Researcher: The starting design is a nanobody against a four-helix bundle protein from Chitinophagaceae.

Target: MENKYVDLEQRTERFSLAIRDFCVKIKKDTINLEYIKQVVRSAGSVGANYIEANDGLGNKDKKMKIRISKKEAKESAYWLRHVLVYEKVDLEKIKLELISEAQQLVLIFAAILRKLDD

Starting nanobody: QVQLVESGGGLVQPGGSLRLSCAASGFTLTEANMYWVRQAPGKGPEWLSHMHYDGSIIKYTDSVKGRFTISRDNAKNTLYLQMNSLKPDDTAVYYCVAFIEKEPFGEYWGQGTQVTVSS

Modelled complex:
Amino acid sequence: MENKYVDLEQRTERFSLAIRDFCVKIKKDTINLEYIKQVVRSAGSVGANYIEANDGLGNKDKKMKIRISKKEAKESAYWLRHVLVYEKVDLEKIKLELISEAQQLVLIFAAILRKLDD
Amino acid sequence: QVQLVESGGGLVQPGGSLRLSCAASGFTLTEANMYWVRQAPGKGPEWLSHMHYDGSIIKYTDSVKGRFTISRDNAKNTLYLQMNSLKPDDTAVYYCVAFIEKEPFGEYWGQGTQVTVSS
Repeated sequence: MENKYVDLEQRTERFSLAIRDFCVKIKKDTINLEYIKQVVRSAGSVGANYIEANDGLGNKDKKMKIRISKKEAKESAYWLRHVLVYEKVDLEKIKLELISEAQQLVLIFAAILRKLDD
Repeated sequence: QVQLVESGGGLVQPGGSLRLSCAASGFTLTEANMYWVRQAPGKGPEWLSHMHYDGSIIKYTDSVKGRFTISRDNAKNTLYLQMNSLKPDDTAVYYCVAFIEKEPFGEYWGQGTQVTVSS
């Protein structure tokens, strides 16, 4: 797996779609529906803000959008921990992998922000 | 109270091996997703490997896959990175990073340990 910034728009889109696909598989009860709404929104916002950051902004505005992308990635991991998979082992494994991907995105955005501060 | 202390770095010849340690305090490794990250001179941090809190998922970036192995000792509350077949391009400061399950909005970084691969 590669930590290239040029592919990051595609990677954030894949993350949002993987969250969608996971949410399709989980039980829709009143409680889970609220968590699904939150995580689908936050996961989509990661890429949306990163695309905006790349859209010709000045350095301060670019940093602001990347900080938002990082925040939304943290929030996605947060909402994933709340989703109930009712002890289904395969769904639990997928959830943990998605949390890990969200955390990898946090680290990538942290690295970009540190470089922009140079 | 959360603290991560890396050790085990040093100078090694190309092809050599090192084992890095990350001693954790203020939390238990089974409460956290743990990452190894490195920063080479003049470059931003690069994710290398991670392990989920229950040990069930272990991943590596392509450049270290097959050469580096992440592991942990829960009794010593210590994370490890076994680095084999080291190359000059592996020269960097190596950090461990923790995402603690009960603290969802923070990542904790150690202060790093220097690894230098040179003839």

How does it sit?

Modeller: It lies against the target's helices, using all three CDR loops and some framework. CDR1 meets the area around target Gln103, CDR2 reaches Leu96 and Ser100, and CDR3 runs from Leu107 to Lys70, Lys74, Tyr78 and Arg81. Numbering is sequential along each chain. All structures and binding effects here are computed, not measured.

Researcher: Binder Glu107 in CDR3 forms salt bridges with target Lys70 and Lys74. Does tryptophan in place of Glu107 reduce predicted binding?

Modeller: Yes, sharply, and the mutant has no reliable pose. A bulky neutral ring cannot pair with the two lysines, which probably explains the loss. Glutamate stays.

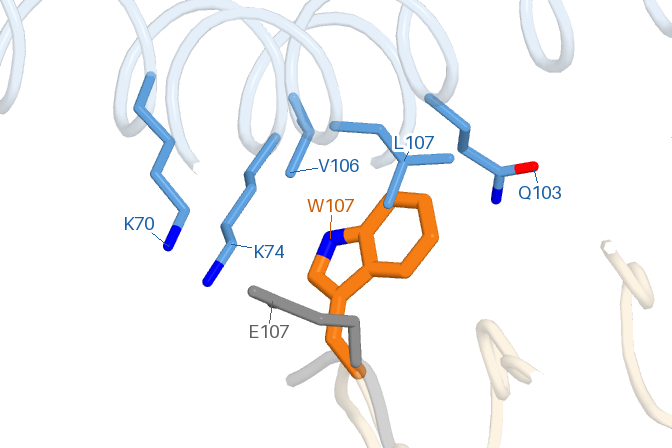
Tryptophan in place of Glu107, overlaid on the earlier pose near target Lys70 and Lys74, with the old side chain gray, the new one orange and target residues blue. Throughout, dashed lines are the polar contacts of just the one model drawn; the discussion ignores those that don't recur across predictions.

Researcher: Binder Tyr35 in CDR1 hydrogen-bonds to target Ser100 and Gln103 and rests against Gln103, Gln104 and Leu107. Binder Glu101 in CDR3 pairs with target Arg81. How do tryptophan in place of Tyr35 and glutamine in place of Glu101 affect recognition?

Modeller: Predicted recognition improves, and both carry forward. Trp35 covers all four of those target residues, losing the hydrogen bonds to Ser100 but keeping one to Gln103. Gln101 trades the salt bridge for packing and a backbone hydrogen bond with Arg81. The broader ring may help, but neither substitution can be credited alone.

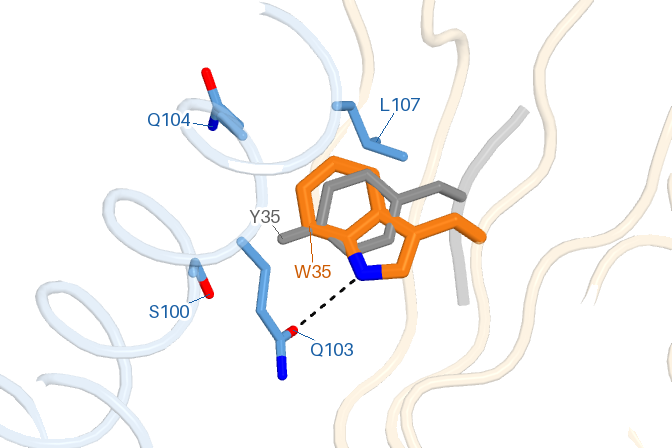
Tryptophan in place of Tyr35, beside target Ser100, Gln103, Gln104 and Leu107.

Researcher: Binder Ile57 in CDR2 touches target Leu96, and binder Phe99 in CDR3 lies against target Gln103, Val106 and Leu107. Is asparagine in place of Ile57, with lysine in place of Phe99, better, worse or a tie?

Modeller: Predicted far worse than the best design so far, with no dependable pose. Both put polar groups against hydrophobic surface, so either could be responsible.

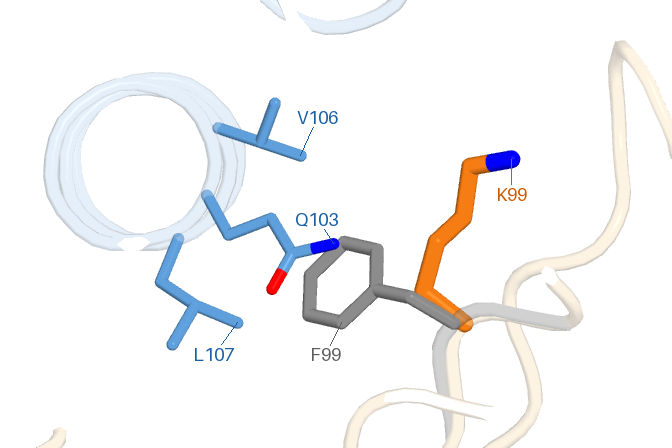
Lysine in place of Phe99, overlaid on the earlier pose near target Gln103, Val106 and Leu107.

Researcher: Binder Asn33 in CDR1 sits against target Gln103 and hydrogen-bonds to it. Does histidine in place of Asn33 weaken binding?

Modeller: Yes, predicted binding falls steeply, and the mutant's placement is uncertain. The ring may be unable to reproduce the small amide's hydrogen-bond geometry.

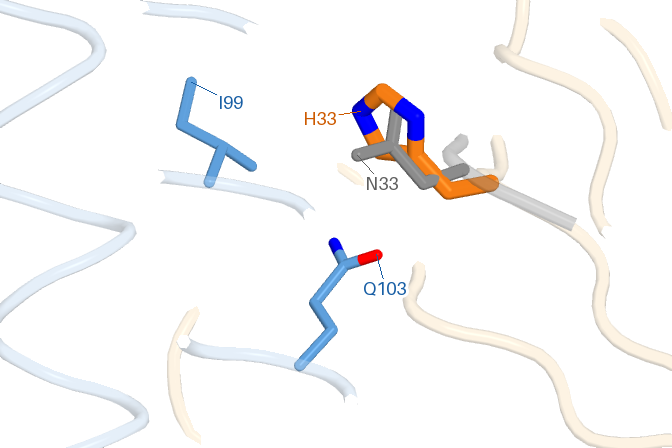
Histidine in place of Asn33, near target Ile99 and Gln103.

Researcher: Binder Tyr53 in CDR2 has no lasting target contact, unlike Phe99 on its hydrophobic patch. What do methionine in place of Tyr53 and glutamine in place of Phe99 do to recognition?

Modeller: It suffers badly in the prediction, and no convincing pose emerges. Losing the phenyl ring is the likelier cause, though an indirect effect at position 53 remains possible.

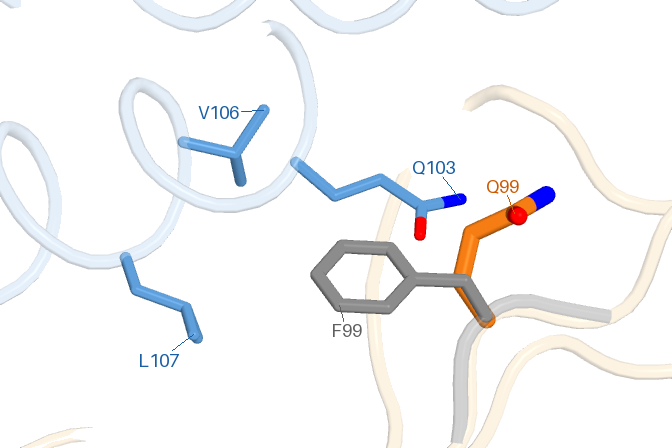
Glutamine in place of Phe99, overlaid on the earlier pose near target Gln103, Val106 and Leu107.

Researcher: How would you tag serine in place of Phe99, alone, at that same patch?

Modeller: Far worse, as modelled, again without a trustworthy pose. This isolates the position: small, polar serine presumably leaves target Val106 and Leu107 uncovered.

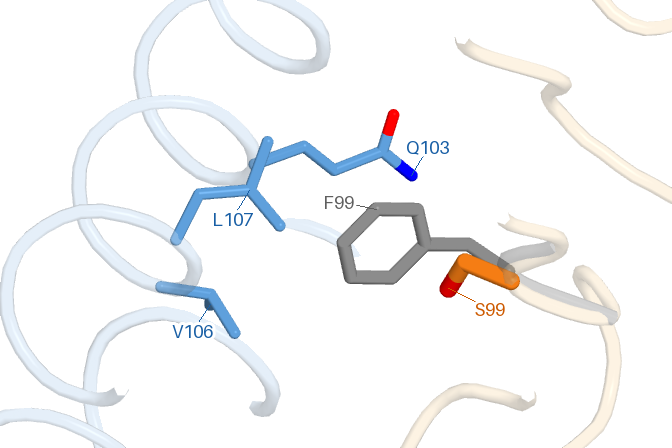
Serine in place of Phe99, overlaid on the earlier pose near target Gln103, Val106 and Leu107.

Researcher: Does leucine in place of Phe99, facing those same residues, reduce binding?

Modeller: Yes, the predicted loss is large and the pose unresolved. Hydrophobicity alone seems insufficient; branched leucine lacks the ring's reach and flat face.

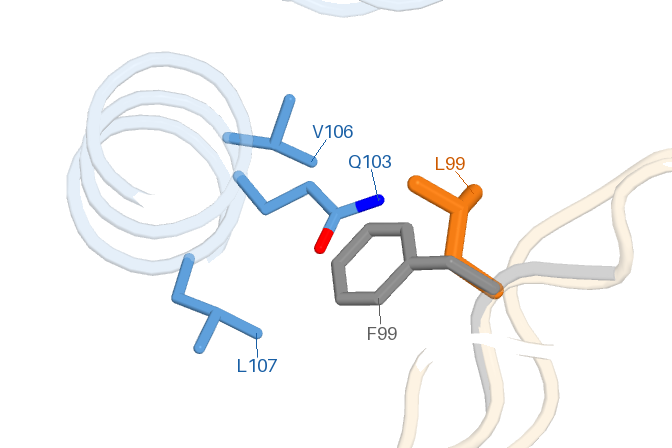
Leucine in place of Phe99, overlaid on the earlier pose near target Gln103, Val106 and Leu107.

Researcher: Binder Ile57 contacts only target Leu96. Could you help me understand the effect of phenylalanine in place of Ile57?

Modeller: Predicted recognition improves, making this the best design so far. Phe57 keeps Leu96 and also lies against target Glu97, so the gain plausibly comes from covering more of the helix.

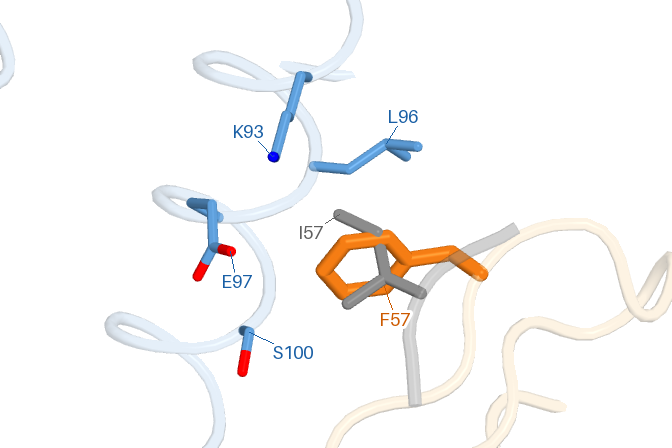
Phenylalanine in place of Ile57, beside target Leu96 and Glu97.

Researcher: Back at target Gln103, Val106 and Leu107, is tyrosine in place of the binder's Phe99 better, worse or a tie?

Modeller: Far worse in the prediction, with no credible pose. Only a hydroxyl is added, which may lack room or a hydrogen-bond partner. The site seems to need a close fit as well as a nonpolar ring.

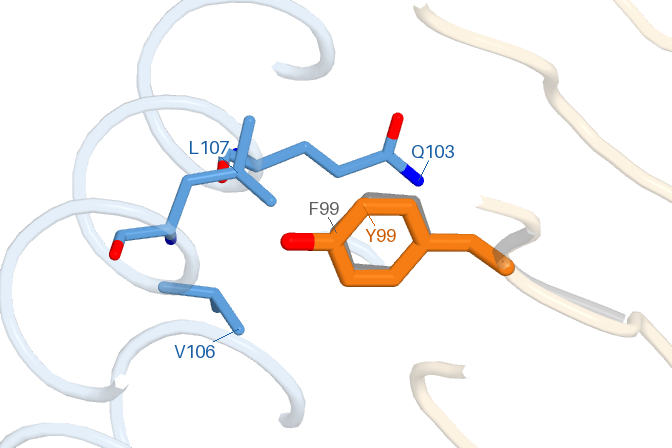
Tyrosine in place of Phe99, overlaid on the earlier pose near target Gln103, Val106 and Leu107.

Researcher: Binder Asn33 still hydrogen-bonds to target Gln103. With Phe57 now present, does histidine in place of Asn33 reduce binding?

Modeller: Yes, a large drop is again predicted. His33 touches Gln103 without the hydrogen bond, and the nanobody shifts, consistent with a poorly fitting ring.

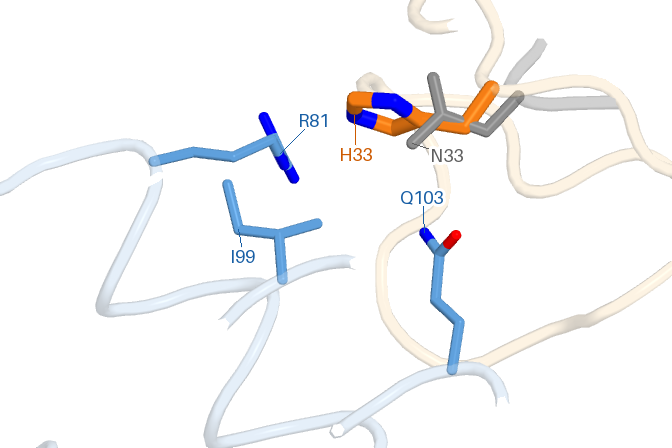
Histidine in place of Asn33, near target Arg81, Ile99 and Gln103.

Researcher: Binder Asn33 and Trp35 both hydrogen-bond to target Gln103, and Trp35 spans Ser100, Gln104 and Leu107 too. What about glutamine in place of Asn33 with valine in place of Trp35?

Modeller: Modelled recognition suffers greatly. Gln33 keeps the hydrogen bond but loses its packing, while Val35 only grazes Leu107. Elsewhere, binder Trp47 loses a hydrogen bond to target Gln104, and binder Val97 and Glu107 come away from target Leu107 and Val106, respectively. A gap left by the large ring could explain this, although glutamine may contribute.

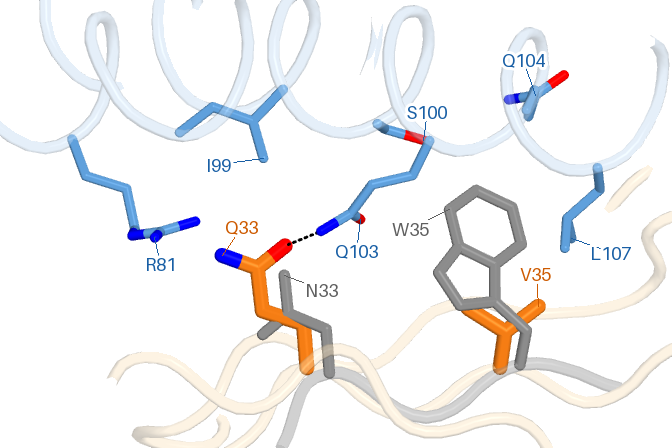
Valine in place of Trp35 and glutamine in place of Asn33, near target Ser100, Gln103, Gln104 and Leu107.

Researcher: Binder His52 in CDR2 rests on target Leu96. Which tag goes to tyrosine in place of His52?

Modeller: Better, by prediction, and it is kept. Tyr52 reaches target Ile99 as well as Leu96, and binder Gln101 gains a hydrogen bond to target Arg81. The larger ring probably suits these two nonpolar side chains.

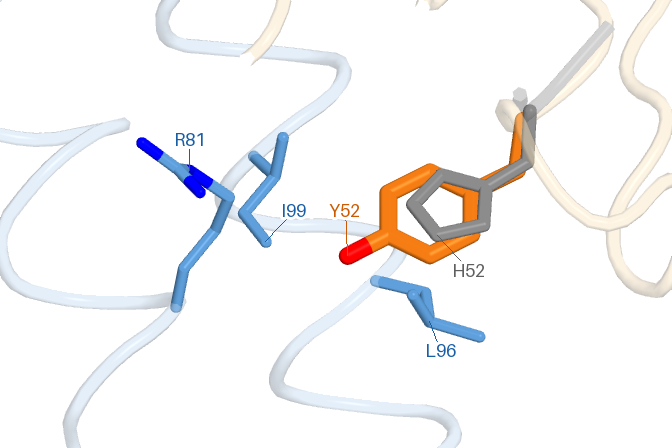
Tyrosine in place of His52, near target Arg81, Leu96 and Ile99.

Researcher: Binder Gly106 in CDR3 just brushes target Lys74. Does glutamate in place of Gly106 reduce binding?

Modeller: No, it increases predicted binding and carries forward. Glu106 is still only in marginal contact with Lys74, so the contacts don't explain the gain. Longer-range attraction to the lysines is one possibility.

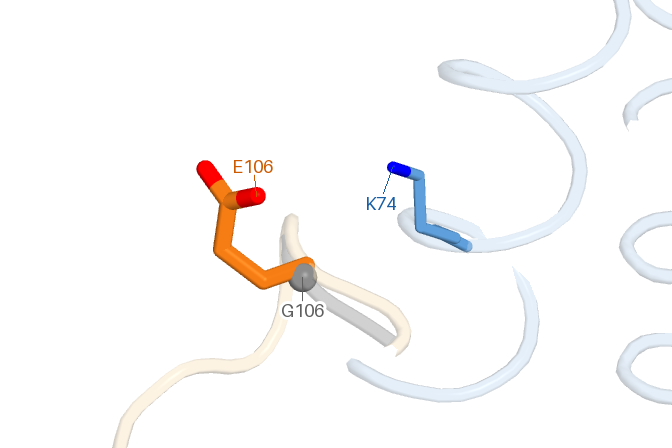
Glutamate in place of Gly106, near target Lys74.

Researcher: Binder Lys59 in CDR2 forms a salt bridge with target Glu97. How does arginine in place of Lys59 affect recognition?

Modeller: It is predicted to suffer heavily. Arg59 keeps the bridge but brings its positive charge close to target Lys93, and repulsion may be the cost. Binder Glu106 gains a salt bridge to target Lys74, while binder Phe105 loses contact with target Glu75. Lysine stays.

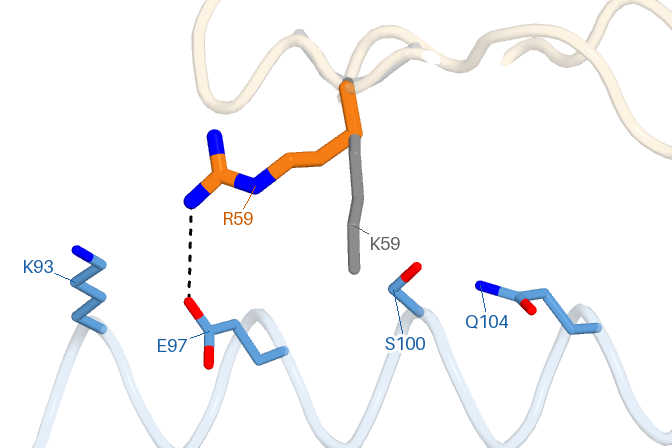
Arginine in place of Lys59, near target Lys93 and Glu97.

Researcher: Binder Phe57 covers target Leu96 and Glu97. Better, worse or a tie for leucine in place of Phe57?

Modeller: Worse, as computed, though less drastically. Like the original isoleucine, Leu57 touches only Leu96, supporting the idea that the ring's extra coverage matters.

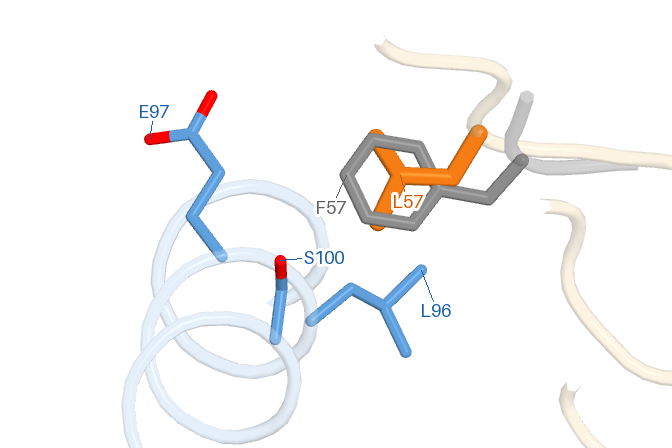
Leucine in place of Phe57, near target Leu96 and Glu97.

Researcher: Binder Trp35 spans target Ser100, Gln103, Gln104 and Leu107, and binder Pro104 in CDR3 sits on target Tyr78. Does tyrosine in place of Trp35, with isoleucine in place of Pro104, reduce binding?

Modeller: Yes, the predicted fall is large. Tyr35 keeps Gln103, including the hydrogen bond, and Leu107, but loses Ser100 and Gln104. Ile104 still meets Tyr78, while binder Phe105 leaves target Glu75. A smaller ring, a loop loosened without proline, or both could be responsible.

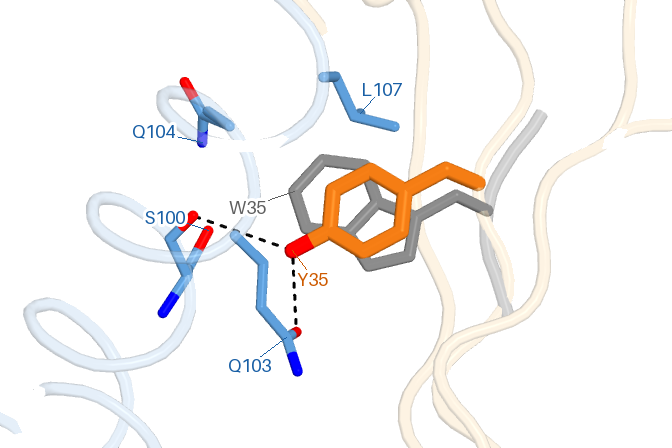
Tyrosine in place of Trp35, near target Ser100, Gln103, Gln104 and Leu107.

Researcher: Which design comes out best overall?

Modeller: The one carrying Trp35, Tyr52, Phe57, Gln101 and Glu106. Its predicted binding is far better than the starting design's, and its interface is modelled with confidence.

Final nanobody: QVQLVESGGGLVQPGGSLRLSCAASGFTLTEANMWWVRQAPGKGPEWLSHMYYDGSFIKYTDSVKGRFTISRDNAKNTLYLQMNSLKPDDTAVYYCVAFIQKEPFEEYWGQGTQVTVSS

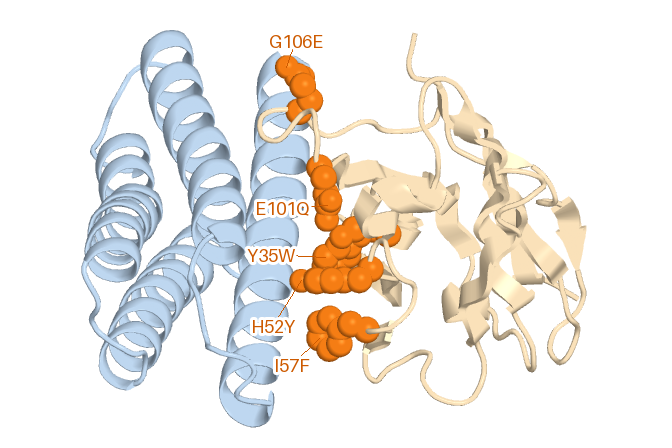
The whole final complex, with the target pale blue, the binder pale orange and side chains that differ from the start as orange spheres.

Researcher: What does this target want from a binder?

Modeller: The predictions favor aromatic coverage of one helix: binder Phe99 on target Val106 and Leu107, and binder Tyr52 and Phe57 around target Leu96. Binder Trp35 fits between them, though it never changes alone. Target Gln103 appears to want a small hydrogen-bonding partner, binder Asn33.

At the edges, they favor acidic binder Glu107 facing target Lys70 and Lys74, with Glu106 nearby, and binder Lys59 paired with target Glu97. The evidence for binder Gln101 and Pro104 comes only from paired substitutions.

They argue against replacing binder Phe99, even conservatively, and against histidine at 33, tryptophan at 107, shrinking the rings at 35 or 57, and arginine at 59 near target Lys93.